# Mutating an antibody Fv against a Clostridium XRE family regulator

Target, an XRE family transcriptional regulator from Clostridium: MNNKIREFIKDKGLKASDVIKETGLSKSYFYDVMNCNSIPSLTNARKISSTIGVTLDELFPNKKKGE

Starting antibody Fv: VH: EVKLVESGGGLVKPGGSLKLSCAASGFTLSSYRMSWVRQTADKRLEWVASILKEGIPTYSGSVKGRFTISRDIARNILYLQMSSLRSEDTAMYYCARAQGYSWGLAHWGQGTLVTVSS VL: DVVVTQTPLSLPVSLGDQASISCRSSEVPRSPLRLLYLEWYLQKPGQSPKLLIYKVSNRAPGVPDRFSGSGSGTDFTLKISRVEAEDLGVYYCFDTWNSNQKFGGGTKLEIK

Co-folded model of the target and the binder:
Amino acid sequence: MNNKIREFIKDKGLKASDVIKETGLSKSYFYDVMNCNSIPSLTNARKISSTIGVTLDELFPNKKKGE
Amino acid sequence: EVKLVESGGGLVKPGGSLKLSCAASGFTLSSYRMSWVRQTADKRLEWVASILKEGIPTYSGSVKGRFTISRDIARNILYLQMSSLRSEDTAMYYCARAQGYSWGLAHWGQGTLVTVSS
Amino acid sequence: DVVVTQTPLSLPVSLGDQASISCRSSEVPRSPLRLLYLEWYLQKPGQSPKLLIYKVSNRAPGVPDRFSGSGSGTDFTLKISRVEAEDLGVYYCFDTWNSNQKFGGGTKLEIK
């Protein structure tokens, strides 16, 4: 599974610690998701998406559609 | 000196396609967030698309699925491939570069005009 | 769907006056992170837009200190303390927090 969490945090000039705090997720869980070690629930994916300010499709792009 | 020069604009029929280019000099495209912004005849500005320095594209809702932002790093050229063009896509298209330390678009080209009309 | 509303649409002034332009985003931010992504641009006739203010209140290089930006929540303001002839043109705010970024409709600063 692939995501762009690290890239969008960097692009927006955010600190991961601030994003984690705002999402309310544990630090270890957040890094597991960001590093593709865990698949987040829809609820948690939406928390991350809204905190960073990008859409779910941007954050979790669908590679299998050939783009 | 940072320079951005857009080209490829012109007259095209609805449903047609057009590819815009932005030749960049004075910096490397892969080091900065790059954007396309358009201005319609009523002077409204609309963000169209951006590409992150890692090459990840983002699109406005009005163009997603129809436009593709891309770049040729070796030639230092940013592109906007436009398809399924509509009359509301008629605008002056600007290429812009972020400051690097913010999203602020500090460098703009002079624009290239796209007219979509039958 | 975020709507960015700029007021006034036209702002006639005399040279030397203070000018104030408002920008309002339709969404109430729930995160302090949002305040980092509001910009102001000036477009003079026949020119491309020029960045004035980034991250709400920071002046871009070369922008005179008579320009100041402020705001919180959904409400942001650009102030020009003493309008000069070179300041005339159309001002745009730009809300870049959401992935579908939005410009305000513009405010034309013009002589009375």

The site spanned helical residues of the target, including E7, F8, D11, K12, E22, T51 and E58, and loop residues such as L14 and G53. The heavy chain (HC) covered the region from K4 to K12, with a salt bridge from HC R33 to D11. The light chain (LC) met K12, L14, E22, T51 through G53, and E58.

Binder residues always carry HC or LC, and unprefixed residues belong to the target. Numbering is sequential along each chain, with no antibody scheme applied. Each variant was made from and compared with the reference, the best design up to that point. All structures and binding outcomes here were computed, and none was measured.

## Variant 1: LC S31G

LC S31, in CDR-L1, only grazed E22. Changing it to glycine was predicted to be deleterious. The glycine had marginal contact with E22 and T51, which explains little, though a more flexible loop may have been the cost.

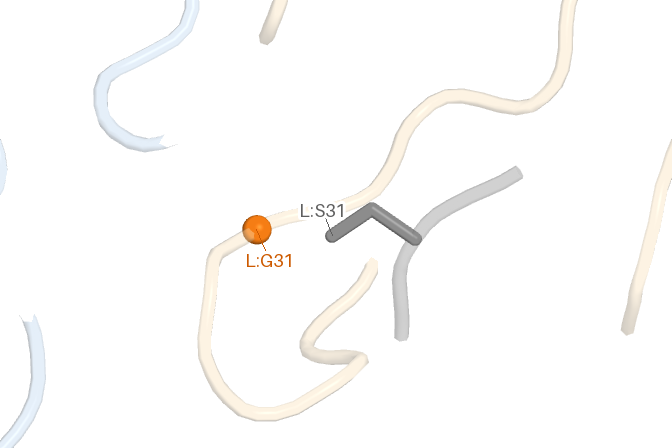
LC S31G, with the old binder laid onto the new pose (old side chain gray, new orange); target residues, blue in other close-ups, are too distant to be drawn. Dashes in these pictures mark polar contacts in a single prediction; the text goes by what most predictions agree on, which may be fewer bonds.

## Variant 2: HC L52G

In CDR-H2, HC L52 rested against F8 and D11. The glycine variant was inferior by the score. It could not be placed reliably on the target, but removing the leucine plausibly stripped hydrophobic cover from the F8 ring.

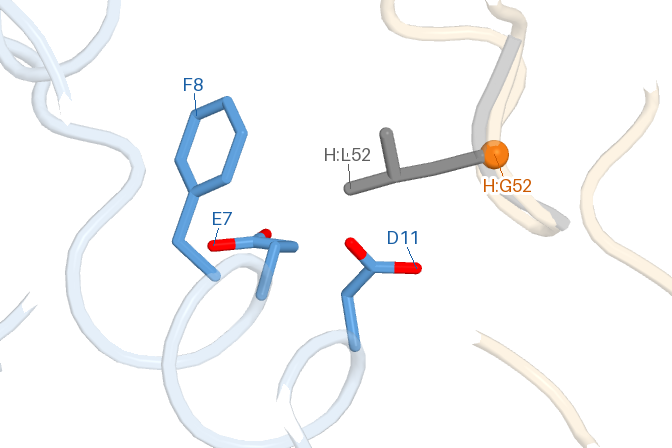
HC L52G, laid onto the earlier design's pose, with target E7, F8 and D11.

## Variant 3: HC T58H + LC L33M

HC T58 in CDR-H2 touched F8, and LC L33 in CDR-L1 touched L14. Together these mutations were predicted to destabilize the complex, so the starting design remained the reference. The modelled arrangement was too uncertain to show new contacts, and neither mutation can be blamed alone.

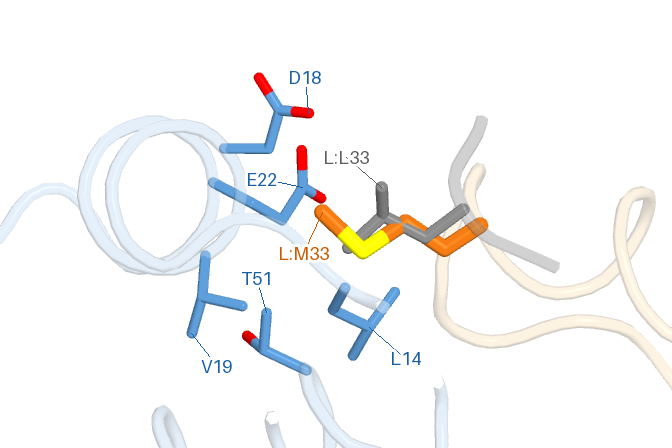
LC L33M with target L14, D18, V19, E22 and T51.

## Variant 4: HC W103Y + LC Y37F

HC W103, in CDR-H3, hydrogen-bonded to the side chain and backbone of D11 and lay against D11 and K12. LC Y37, in CDR-L1, hydrogen-bonded to the K12 backbone and contacted K12 and L14. The pair was predicted to be beneficial, and the variant became the reference.

HC Y103 leaned on K12, LC F37 kept both packing partners, and LC L33 gained V19. The old hydrogen bonds were gone, so they may have contributed little: burying a polar group costs it its bonds to water.

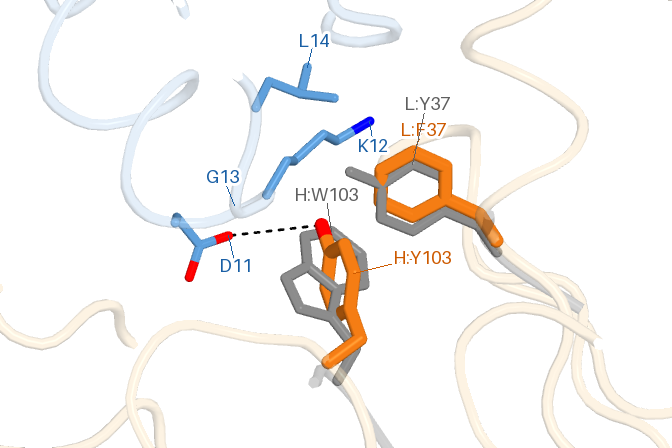
HC W103Y + LC Y37F with target D11, K12, G13 and L14.

## Variant 5: HC I56Y + HC T58A + LC T96S

HC I56 in CDR-H2 lay across K4, E7 and F8, HC T58 touched F8, and LC T96 in CDR-L3 brushed K12. By the score, this variant was far inferior. No dependable pose emerged. Disturbed packing around F8 is one possible cause, since both HC mutations bordered it.

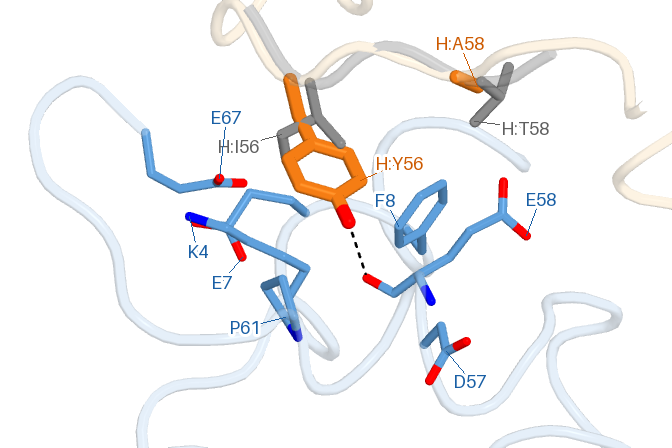
HC I56Y + HC T58A with target residues including K4, E7, F8 and E58.

## Variant 6: HC Y101S + LC P32R

HC Y101 in CDR-H3 made only glancing contact with K10, D11 and G13, while LC P32 in CDR-L1 sat against E22. These mutations were predicted to stabilize the complex, and both were carried forward.

HC S101 stayed peripheral. LC R32 kept the E22 contact and added a hydrogen bond from its own backbone. Proline has no amide hydrogen to donate, and arginine complements a glutamate's charge, so this exchange may have helped. Elsewhere, HC Y103 reached D11, LC S31 settled against T51 and hydrogen-bonded to its backbone, and LC L33 lost a contact with E22.

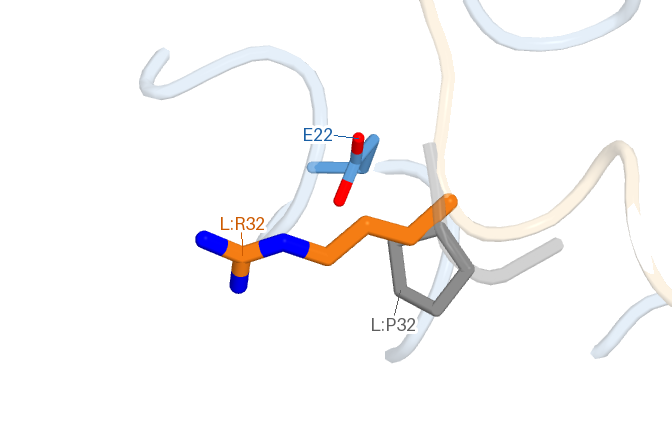
LC P32R with target E22.

## Variant 7: LC N98R

LC N98, in CDR-L3, scarcely reached G53. The arginine variant was superior by the score and became the reference. LC R98 now packed against G53. Glycine leaves its backbone exposed, and the longer side chain probably covered that surface better.

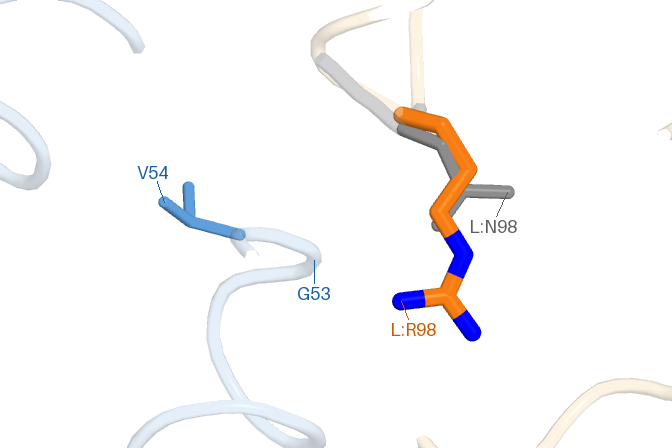
LC N98R with target G53 and V54.

## Variant 8: LC F37E + LC W97Y

LC F37 contacted K12 and L14. LC W97, in CDR-L3, covered T51, I52 and G53, and its backbone hydrogen-bonded to K12. The combination was predicted to be strongly deleterious.

LC E37 only skimmed K12, and LC Y97 only G53. LC R32 lost its packing against E22, although HC T58 gained E58. Any attraction between glutamate and K12 apparently could not replace the lost aromatic packing.

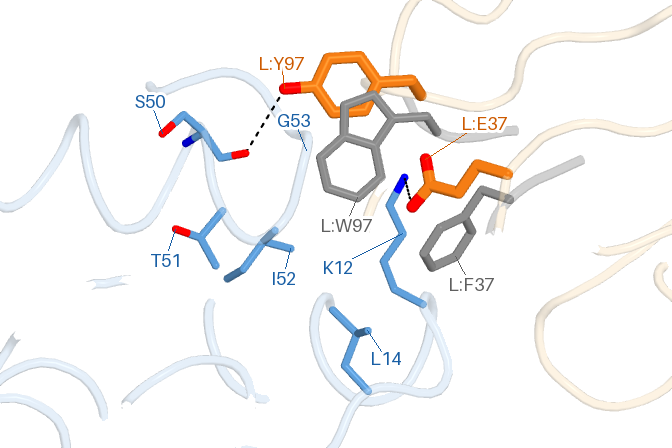
LC F37E + LC W97Y with target K12, L14 and S50 through G53.

## Variant 9: HC E54S + LC W97F

HC E54 in CDR-H2 rested on E7, and LC W97 spanned T51 through G53. This variant was inferior by the score.

HC S54 still touched E7. LC F97 retained I52, G53 and the backbone bond to K12, but neither it nor LC S31 packed against T51. The smaller ring may have left T51 poorly covered, even though LC S99 gained a backbone hydrogen bond with G53.

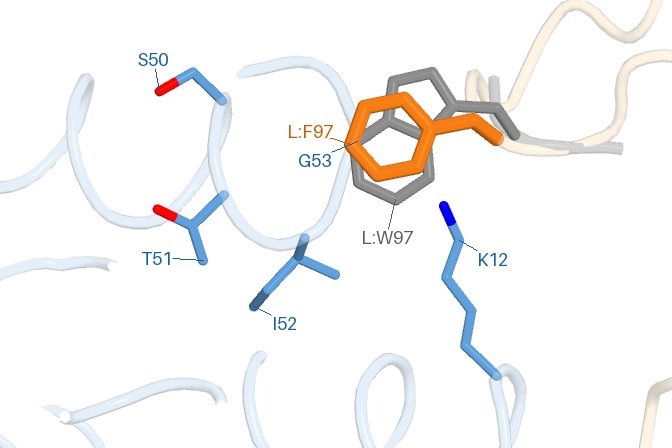
LC W97F with target K12 and S50 through G53.

## Variant 10: HC S102Y + LC L33F + LC S99L

HC S102 in CDR-H3 touched D11 and hydrogen-bonded to its backbone. LC L33 contacted L14 and V19, and LC S99 in CDR-L3 hydrogen-bonded to E58. The three mutations were predicted to stabilize the complex and entered the reference together.

HC Y102 lay on G13. LC F33 spread across L14, D18, V19, E22 and T51, while LC F37 lost L14. LC L99 met F8, V54 and E58. Broader nonpolar packing seems to have outweighed the lost hydrogen bonds, though each mutation's share is unknown.

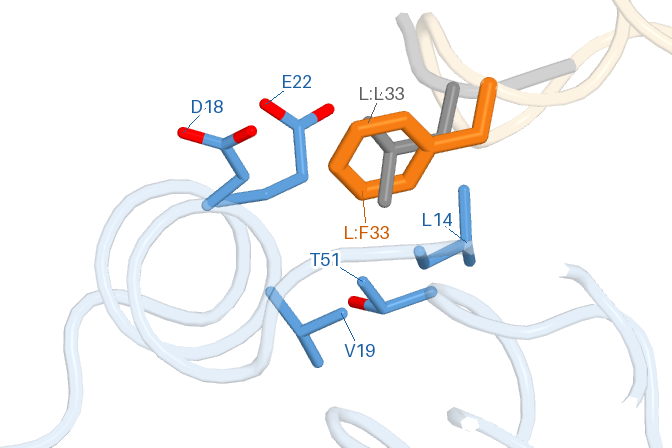
LC L33F with target L14, D18, V19, E22 and T51.

## Variant 11: HC L52V + LC F33W

HC L52 touched F8 and D11, and LC F33 occupied the patch formed by L14, D18, V19, E22 and T51. The pair was predicted to destabilize the complex greatly.

HC V52 no longer reached F8, LC W33 lost V19 and E22, and LC R32 stopped packing against E22. Valine may have been too short, tryptophan too bulky, or both.

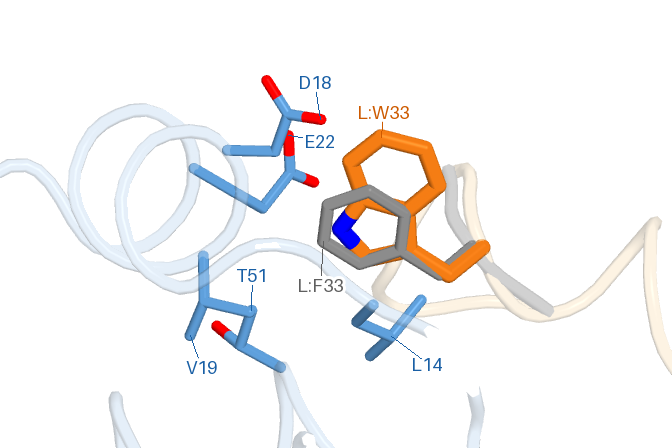
LC F33W with target L14, D18, V19, E22 and T51.

## Variant 12: LC S31D + LC F33L + LC F37L

Within CDR-L1, LC S31 touched T51 and hydrogen-bonded to its backbone, LC F33 covered the patch around V19, and LC F37 leaned on K12. The result was far inferior by the score.

LC D31 made no lasting contact, LC L33 kept only L14 and T51, and LC L37 still met K12. LC R32 lost its backbone bond to E22, and LC W97 traded packing against T51 for K12. The loop probably fitted less closely overall, and aspartate cannot donate a side-chain hydrogen bond as serine can.

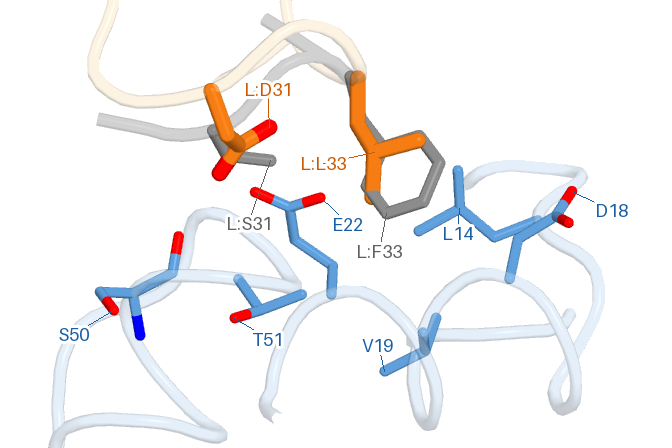
LC S31D + LC F33L with target L14, D18, V19, E22, S50 and T51.

## Variant 13: HC Y103F + LC F37L

In the reference, HC Y103 now both touched and hydrogen-bonded to D11, while LC F37 contacted K12. These mutations were predicted to be highly deleterious.

HC F103 lay against G13 instead of D11, and LC L37 kept K12. Losing the hydroxyl likely released D11, but the leucine may also have contributed, as it appeared in variant 12 too.

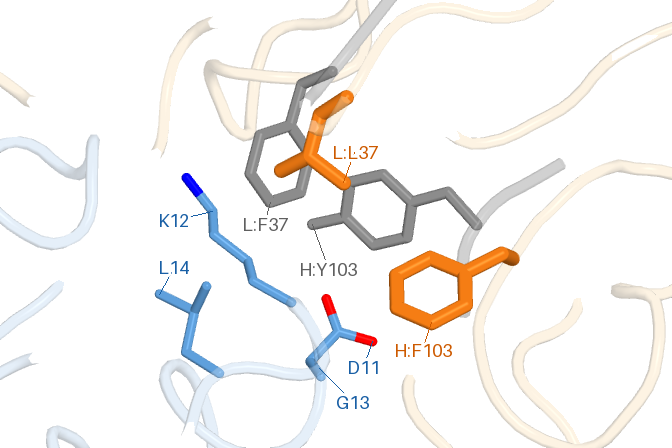
HC Y103F + LC F37L with target D11, K12, G13 and L14.

## Variant 14: LC W97F + LC R98L

LC W97 covered T51 through G53, and its neighbour LC R98 rested on G53. Replacing both was predicted to destabilize the complex.

LC L98 kept G53, while LC F97 again missed T51. There were gains as well: HC T58 touched F8, HC K64 formed a salt bridge with E58, and LC L99 made a backbone hydrogen bond with G53. As in variant 9, uncovering T51 may have cost more than the added contacts supplied.

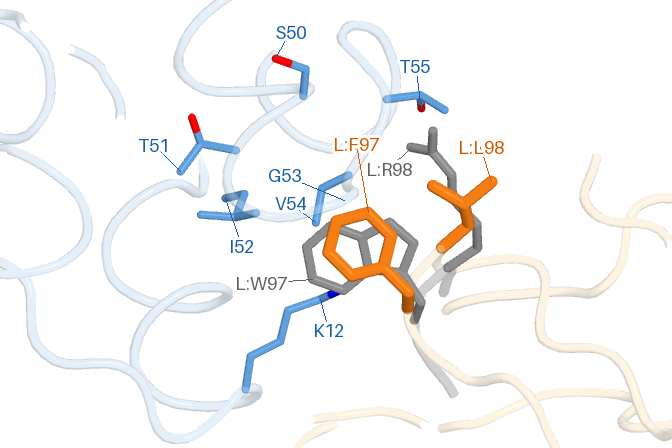
LC W97F + LC R98L with target K12 and S50 through T55.

## Variant 15: LC F33L + LC W97F + LC L99S

LC F33 covered the patch around V19 and shared T51 with LC W97, while LC L99 met F8, V54 and E58. By the score, the variant was inferior.

LC L33 reached only L14 and V19, and LC F97 lost T51. LC S99 hydrogen-bonded to E58 and the G53 backbone. HC I56 and HC T58 picked up F8, and LC F37 regained L14, but this apparently did not compensate for the smaller side chains.

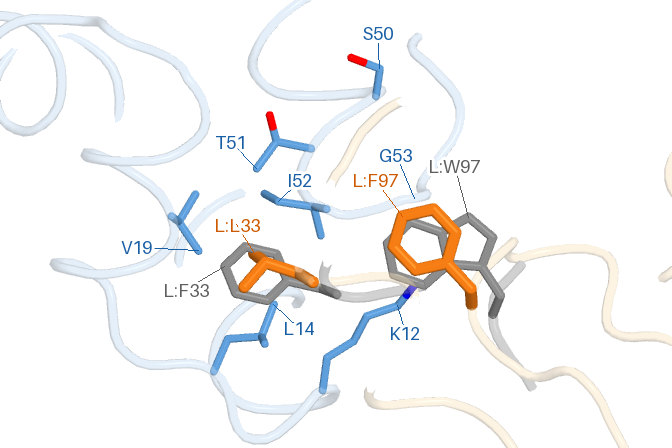
LC F33L + LC W97F with target K12, L14, V19 and S50 through G53.

## The final design and what the target favored

Variant 10 was the best design overall: VH: EVKLVESGGGLVKPGGSLKLSCAASGFTLSSYRMSWVRQTADKRLEWVASILKEGIPTYSGSVKGRFTISRDIARNILYLQMSSLRSEDTAMYYCARAQGSYYGLAHWGQGTLVTVSS VL: DVVVTQTPLSLPVSLGDQASISCRSSEVPRSRFRLLFLEWYLQKPGQSPKLLIYKVSNRAPGVPDRFSGSGSGTDFTLKISRVEAEDLGVYYCFDTWRLNQKFGGGTKLEIK

It carried HC Y101S + HC S102Y + HC W103Y and LC P32R + LC L33F + LC Y37F + LC N98R + LC S99L. It was far superior to the start by the score, and its interface was predicted with confidence.

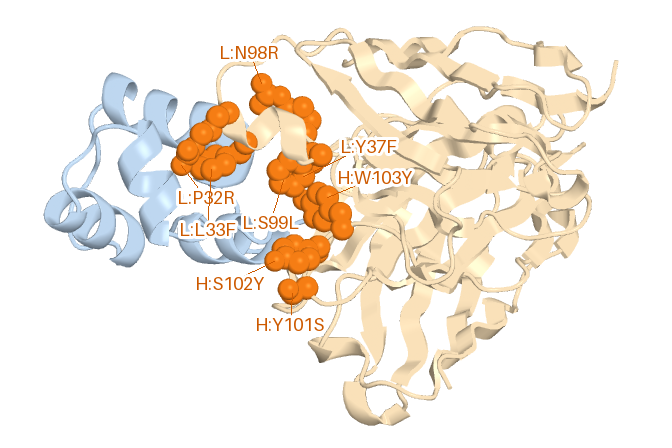
The whole final complex, target pale blue and binder pale orange, with side chains that differ from the start shown as orange spheres.

The predictions favored well-fitted hydrophobic packing from the light chain: phenylalanine at LC 33 between L14, V19 and T51, phenylalanine at LC 37 against K12, tryptophan at LC 97 over T51 through G53, and leucine at LC 99 against F8 and V54. HC L52 also covered F8, while the large side chains of HC Y102 and LC R98 lay over G13 and G53, respectively.

The favored polar contacts centred on the target's acidic residues. D11 took a salt bridge from HC R33, which was never varied, and a hydrogen bond from HC Y103. E22 took both a salt bridge and a backbone hydrogen bond from LC R32. In addition, LC S31 bonded to the T51 backbone, and HC E54 paired with K10.

The predictions disfavored variants that shortened HC L52, shrank LC W97, replaced LC S31, LC F33 or LC F37, or removed the hydroxyl of HC Y103. Only LC S31G, HC L52G and LC N98R were tested alone, so the other preferences remain inferences from combined mutations.